Side-chain replacements in a minibinder against a DUF1311 protein

A binder for this site on the DUF1311 domain-containing protein from Sphingomonadales faced a mixed chemical problem. The target's helices presented methionines and leucines alongside acidic side chains, and the neighboring loops offered polar backbone. Covering nonpolar surface is generally favorable, but any polar group buried with it needs a partner to replace the water it loses.

Target sequence: MMLLSAIMPVAFMASGSAGVIKPDCTAPVTQTDMTICAVQDFNEADRLLNAQWKITAAHMKAIDEMAKEDDGDPTYFQALLNAQRAWLQYRDSHCMTVGFYARGGSMQPMLVALCRAELTQERTKQIKALTEQ

Starting minibinder, 64 residues: MAEKYIEEFKKAMAEGDFAKTLNALILLARAIRSSPEEDQERYYEKLWEMVREWLIRSRKARAQ

All structures and effects on binding described here were computed, so they are plausible estimates rather than measurements. Each mutant was made from the current lead, initially the starting design, and compared with it. Target residues are identified as such; all others belong to the binder, which met the site with its second and third helices.

The Arg33→Val + Arg52→Trp mutant was predicted to bind less tightly than the starting design. Arg52, on helix 3, had hydrogen-bonded to the backbone of target Pro28 and rested against target Met34, while Arg33, on helix 2, only grazed target Tyr101. The mutant could not be placed reliably, so its new contacts were unknown.

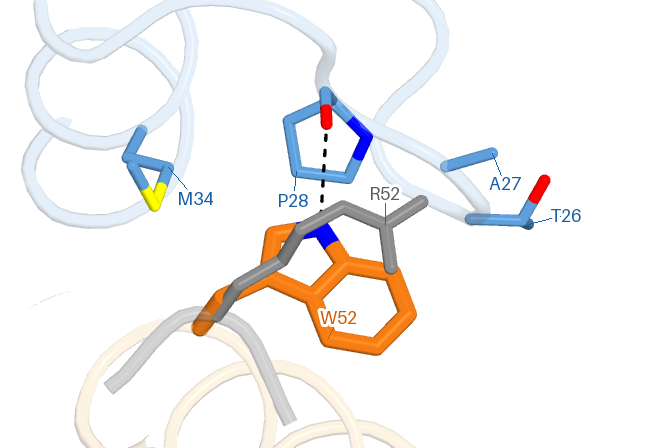
Arg52→Trp near target Thr26, Ala27, Pro28 and Met34, with the old side chain gray, the new one orange and target residues blue. Here and below, any dashes link polar atoms that lie close in one sampled model; the text counts only contacts that most of the models share.

Introducing Arg30→Glu + Val51→Lys decreased the predicted affinity. Val51, on helix 3, had sat against target Met107 and Met110. Lysine kept those neighbors, reached target Met34 and hydrogen-bonded to target Gln31, but putting a charge among methionines may have cost more than that bond repaid. On helix 2, position 30 lost its faint contact with target Tyr101.

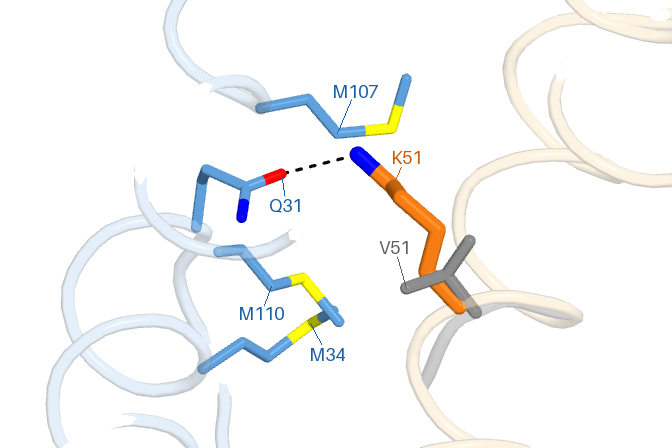
Val51→Lys among target Gln31, Met34, Met107 and Met110.

The computed effect of Ile26→Phe + Arg62→Glu on binding was strongly favorable, and this mutant became the current lead. Ile26, on helix 2, had touched target Tyr101, whereas the larger phenylalanine lay against target Val98, Leu111, Leu114 and Cys115. The binder shifted, with Leu22 taking over target Leu114 and Glu118 from Phe18, and Ala29 meeting target Tyr101. Since Glu62, on helix 3, gave up a salt bridge to target Asp41, the ring's fit in a nonpolar patch seemed the likelier cause, although neither replacement was tested alone.

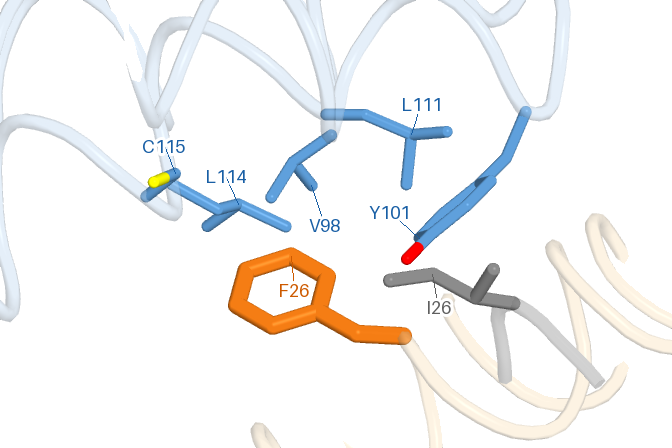
Ile26→Phe with target Val98, Tyr101, Leu111, Leu114 and Cys115.

The Leu22→Gln + Val51→Ile + Ile56→Pro mutant was expected to bind far less tightly than the current lead. The binder docked differently: position 22 left target Leu114 and Glu118 for target Gln31, Met34 and Met107, and position 51 moved from target Met110 to Leu111. A polar group in place of leucine, or a helix-breaking proline in helix 3, could have upset the earlier arrangement.

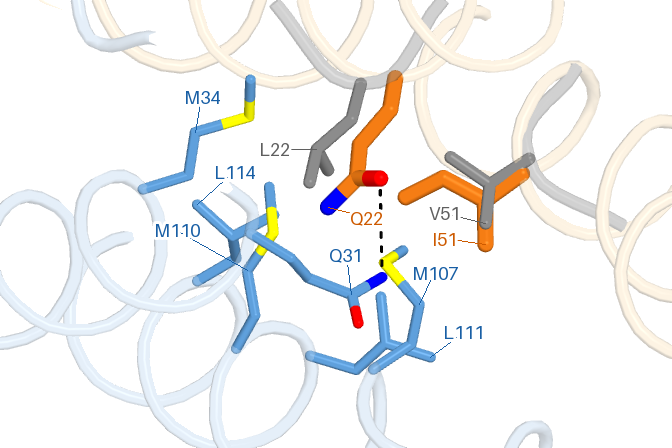
Leu22→Gln + Val51→Ile near target Gln31, Met34, Met107 and Leu111, with the old binder laid onto the new pose.

Introducing Leu25→Val + Ile56→Ser + Arg59→Val lowered the modelled affinity. Arg59, on helix 3, had formed a salt bridge with target Asp41, and Leu25, on helix 2, had touched target Leu111. In the altered pose, Val25 merely brushed the target, and neither Ser56 nor Val59 held a lasting contact. Losing the charge pair plausibly contributed.

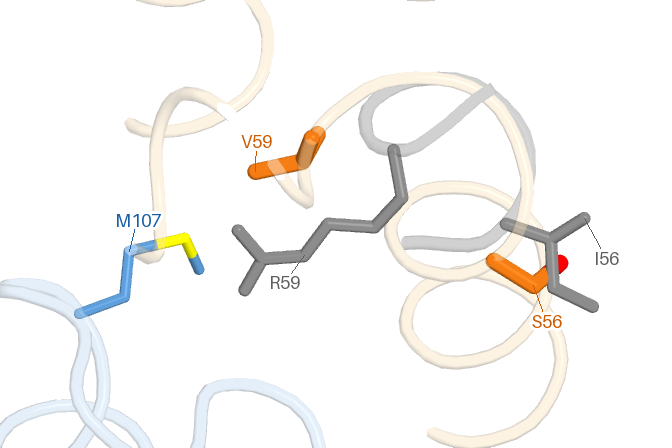
Arg59→Val + Ile56→Ser with target Met107, the old binder superimposed on the new pose.

For Tyr44→Met + Arg59→Ser, the predicted effect on binding was strongly unfavorable. Tyr44, on helix 3, had hydrogen-bonded to the backbone of target Tyr101 and touched target Ala102. Methionine lacks its hydroxyl, and serine could not reproduce the salt bridge from Arg59 to target Asp41. No dependable pose emerged to show what either did instead.

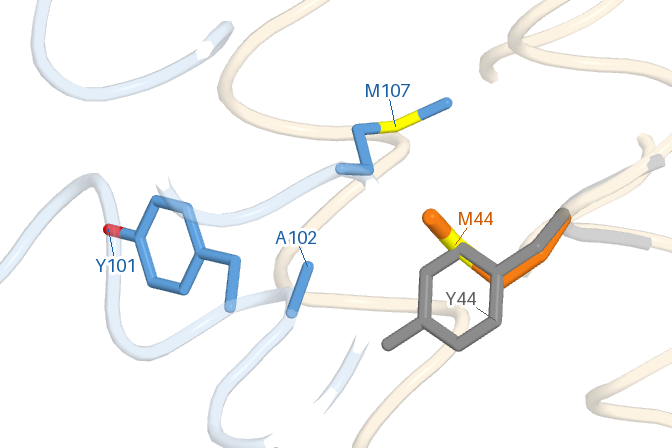
Tyr44→Met near target Tyr101, Ala102 and Met107, with the mutant laid onto the earlier design's pose.

The Glu45→Leu + Arg59→Phe mutant was predicted to bind much more weakly than the current lead. Position 45, on helix 3, had no stable target contact before or after. Phe59 lost the arginine's contacts with target Cys25, Thr26 and Asp41, and the binder sat differently, suggesting that bulk was no substitute for charge there.

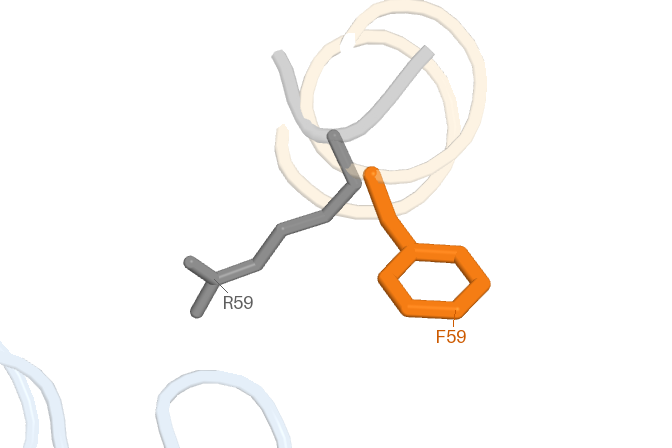
Arg59→Phe, with the old binder laid onto the new pose and no target residue close enough to draw.

Introducing Arg33→Gln + Trp48→Pro sharply reduced the computed affinity. Trp48, on helix 3, had spread across target Gln31, Met34, Ser106, Met107 and Met110, while Arg33 had hydrogen-bonded to the backbone of target Arg103. Proline removed the broad ring and probably disturbed the helix, though the mutant's placement was too uncertain to interpret.

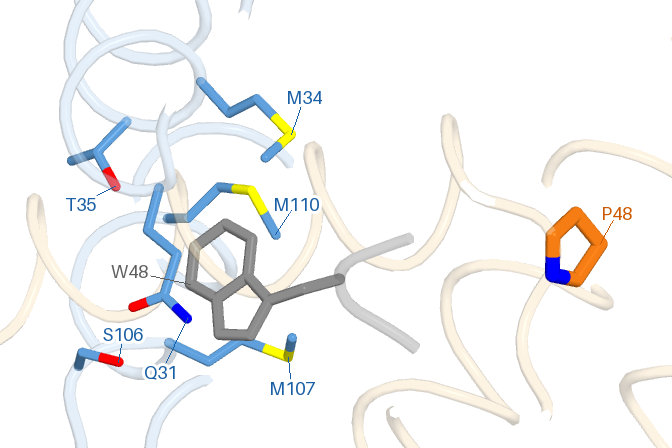
Trp48→Pro near target Gln31, Met34, Met107 and Met110, with the mutant overlaid on the earlier pose.

The modelled effect of Ala19→Val + Leu25→Val on binding was about neutral, and the current lead was kept. On helix 2, position 19 skimmed target Glu118 with either side chain, while shortening Leu25 loosened its contact with target Leu111. That contact apparently mattered little, unless the replacements offset each other.

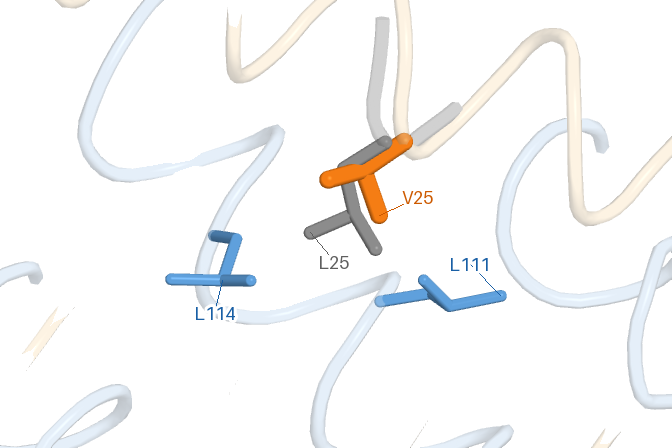
Leu25→Val beside target Leu111 and Leu114.

The Ala19→Ser + Trp48→Tyr + Arg52→Ala mutant was expected to bind far less tightly than the current lead. Ala19 had been marginal, but Trp48 had covered the target's methionines and Arg52 had lain along target Pro28, Val29 and Met34. Shrinking both large side chains may have removed too much interface; there was no trustworthy pose to confirm this.

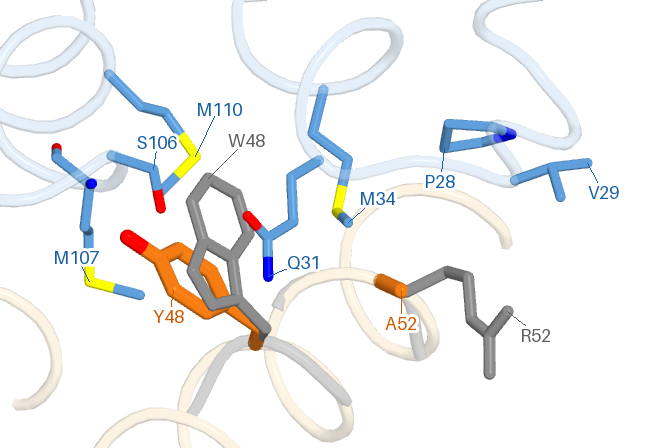
Trp48→Tyr + Arg52→Ala near target Pro28, Val29, Met34 and Met107, with the mutant placed in the earlier pose.

Introducing Phe9→Tyr + Ala19→Ser + Glu62→Arg increased the predicted affinity, and all three were carried into the current lead. Ser19 hydrogen-bonded to target Glu118, which alanine had only grazed. The restored Arg62 formed a salt bridge with target Asp41, where glutamate had made no lasting contact. Position 9, on helix 1, stayed out of the interface, so the new polar pairings were the likelier contributors.

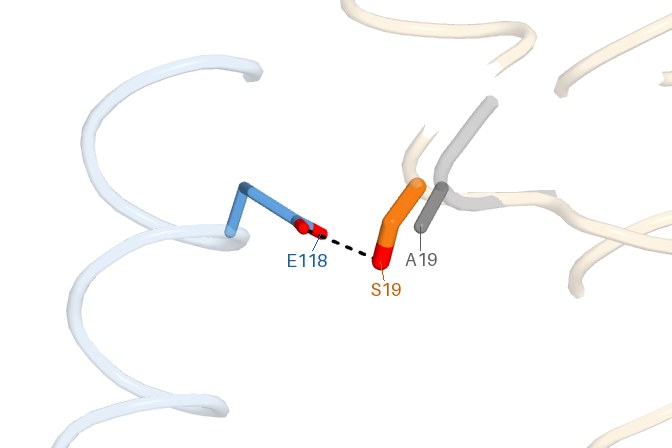
Ala19→Ser beside target Glu118.

The computed effect of Phe26→Leu + Leu47→Phe + Trp48→Tyr on binding was unfavorable. Leu26 retained target Val98 but lost target Leu111, Leu114 and Cys115. On helix 3, Phe47 kept target Met107 and added Met110, while Tyr48 touched the same residues as tryptophan had. The contacts pointed toward poorer filling at position 26, without clearing the other replacements.

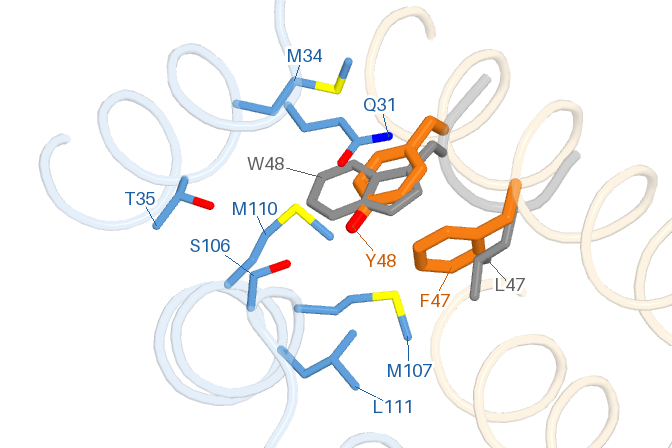
Trp48→Tyr + Leu47→Phe with target Gln31, Met34, Met107 and Met110.

The Arg33→Lys + Arg59→Asp mutant was predicted to bind far more weakly than the current lead. Arg59 had paired with target Asp41 and hydrogen-bonded to the backbone of target Cys37. Aspartate instead brought a negative charge close to that same acid, presumably turning attraction into repulsion. Lys33 also made less contact with target Tyr101 than arginine had.

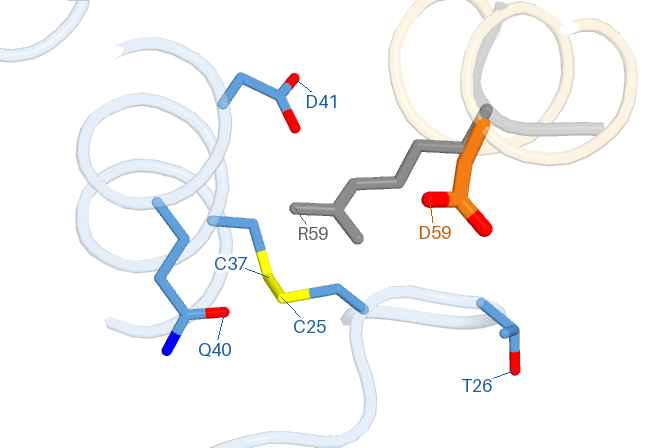
Arg59→Asp near target Cys25, Cys37 and Asp41.

Introducing Leu47→Ile + Leu55→Phe greatly decreased the modelled affinity. Position 47 still touched target Met107. On helix 3, Leu55 had contacted target Met34, and phenylalanine additionally reached target Pro28, Cys37, Asp41 and Leu114. However, Trp48 lost target Met107, and Arg59 lost its bond to the backbone of target Cys37. The ring may have crowded its neighbors: more contact need not mean a better fit.

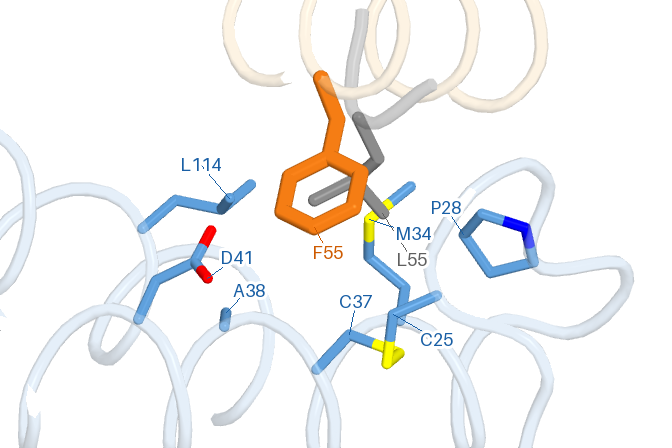
Leu55→Phe among target Pro28, Met34, Cys37, Asp41 and Leu114.

For Leu47→Gly + Arg52→Met + Ile56→Arg, the expected effect on binding was strongly unfavorable. Gly47 nearly lost touch with target Met107, Met52 lacked the hydrogen bond to the backbone of target Pro28, and Arg56 gave up isoleucine's contacts with target Ala27 and Pro28. Glycine may also have destabilized helix 3, which carried all three replacements.

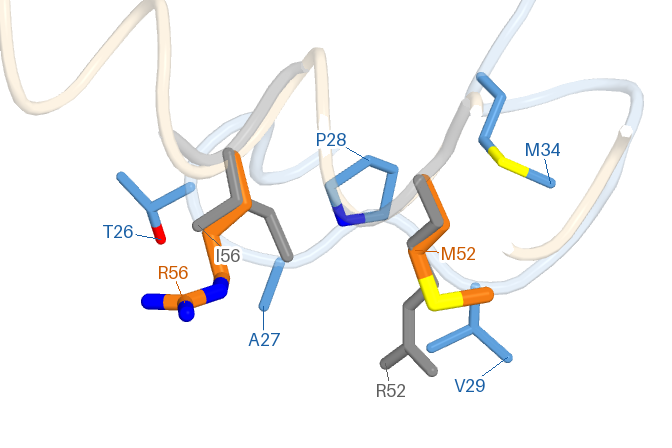
Arg52→Met + Ile56→Arg with target Thr26, Ala27, Pro28, Val29 and Met34.

The Trp48→Ser + Arg59→Met mutant was predicted to bind much less tightly than the current lead. Serine scarcely reached target Gln31, Met34 and Met107, which tryptophan had covered. Met59 still lay beside target Cys25 and Asp41 but could form no salt bridge. Lost nonpolar burial and lost charge pairing could both have counted.

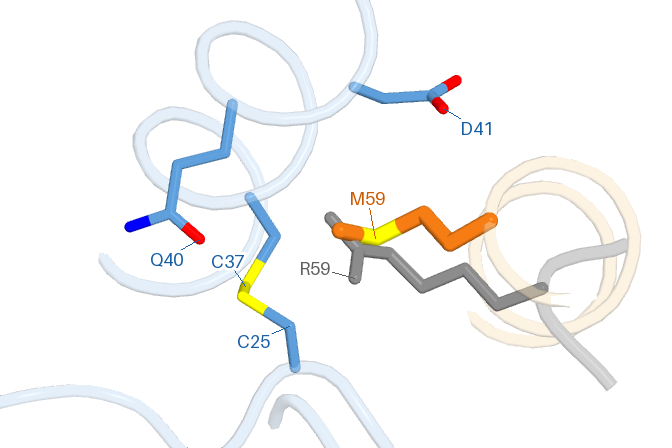
Arg59→Met near target Cys25, Cys37, Gln40 and Asp41.

Introducing Thr21→Ala + Tyr44→Glu raised the computed affinity, making this mutant the current lead. Position 21, on helix 2, held no target contact in either form. Glu44 settled against target Met107, which Tyr44 had only brushed in the preceding lead. Elsewhere, Ala29 gained target Leu111, Trp48 gained target Ser106 and Val51 gained target Met34. This suggested closer seating, but the contacts did not explain how the replacements produced it.

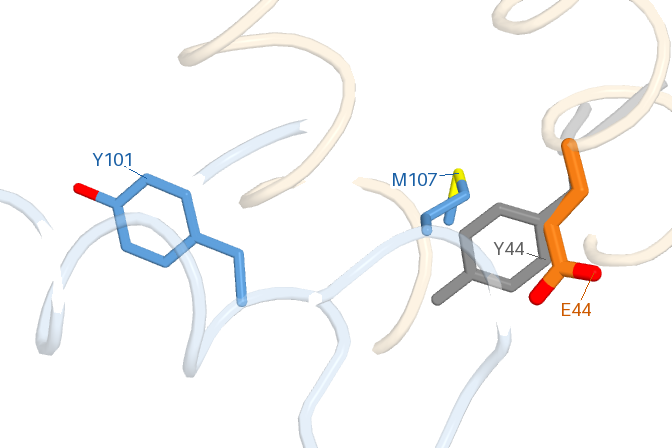
Tyr44→Glu beside target Tyr101 and Met107.

The predicted effect of Ala29→Trp + Trp48→Ile on binding was strongly unfavorable. On helix 2, Trp29 kept alanine's neighbors and added target Ala102, Met107 and Met110. Ile48 held only target Gln31 and Met34, Glu44 and Leu47 both lost target Met107, and Arg33 lost its bond to the backbone of target Arg103. A tryptophan arriving from helix 2 apparently could not stand in for the one on helix 3.

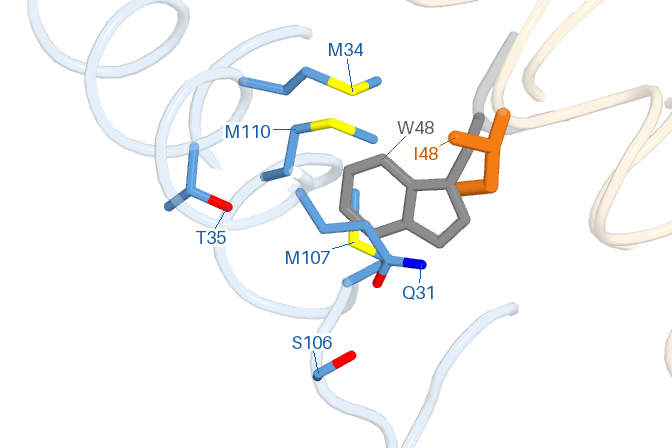
Trp48→Ile with target Gln31, Met34, Ser106, Met107 and Met110.

The Trp48→Thr + Arg59→Ala mutant was expected to bind less tightly than the current lead. Thr48 hydrogen-bonded to target Gln31 but no longer reached target Ser106, Met107 or Met110, and Ala59 lost the polar links to target Cys37 and Asp41. The new hydrogen bond may have softened the loss, though that remained a guess.

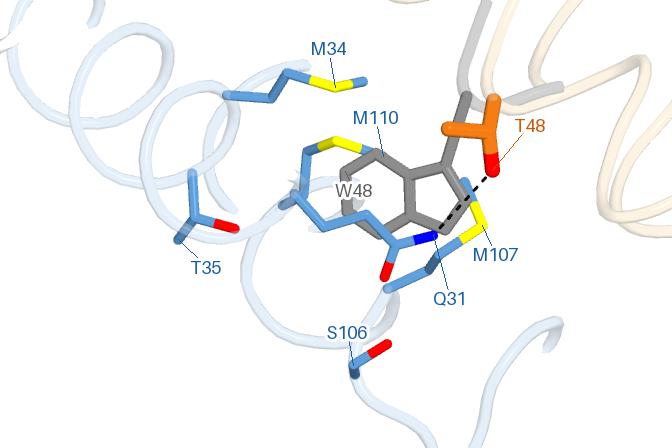
Trp48→Thr with target Gln31, Met34, Ser106, Met107 and Met110.

The best design overall carried Phe9→Tyr + Ala19→Ser + Thr21→Ala + Ile26→Phe + Tyr44→Glu, with position 62 back at its original arginine. It was predicted to bind far better than the starting design, and its interface was modelled with confidence.

Final sequence: MAEKYIEEYKKAMAEGDFSKALNALFLLARAIRSSPEEDQERYEEKLWEMVREWLIRSRKARAQ

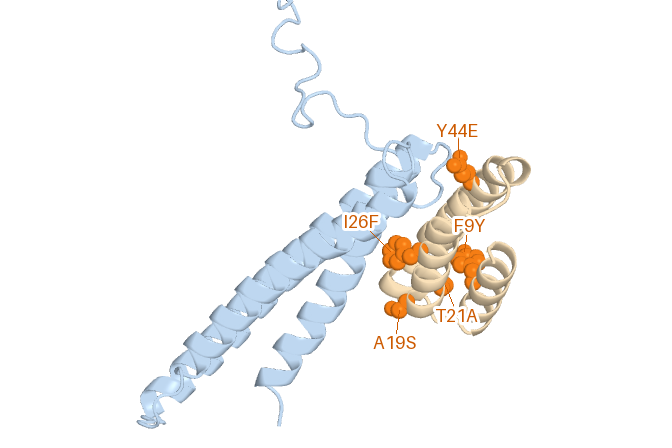
The whole final complex, with the target pale blue, the binder pale orange and side chains that differ from the start as orange spheres.

The predictions favored a nonpolar center built around an aromatic side chain on each contacting helix: Phe26 against target Val98, Leu111, Leu114 and Cys115, and Trp48 across target Met34, Met107 and Met110. Around them, the best design kept aliphatic side chains at Leu22, Ala29, Leu47, Val51, Leu55 and Ile56. At the edges, the predictions favored polar partners, with Arg59 and Arg62 for target Asp41, Ser19 for target Glu118, and Arg33 and Arg52 for the target's loop backbone. Every mutant that replaced Trp48 or Arg59 fared worse, whereas Arg62 could be lost within an improved design and valines were tolerated together at positions 19 and 25.

The predictions disfavored mutants that shrank either aromatic anchor, removed or reversed the charge at 59, put lysine among the target's methionines, added large rings at 29 or 55, or placed proline or glycine in helix 3. Because replacements always came in combination, each of these preferences was an inference, best supported where the pattern recurred, as at Trp48 and Arg59.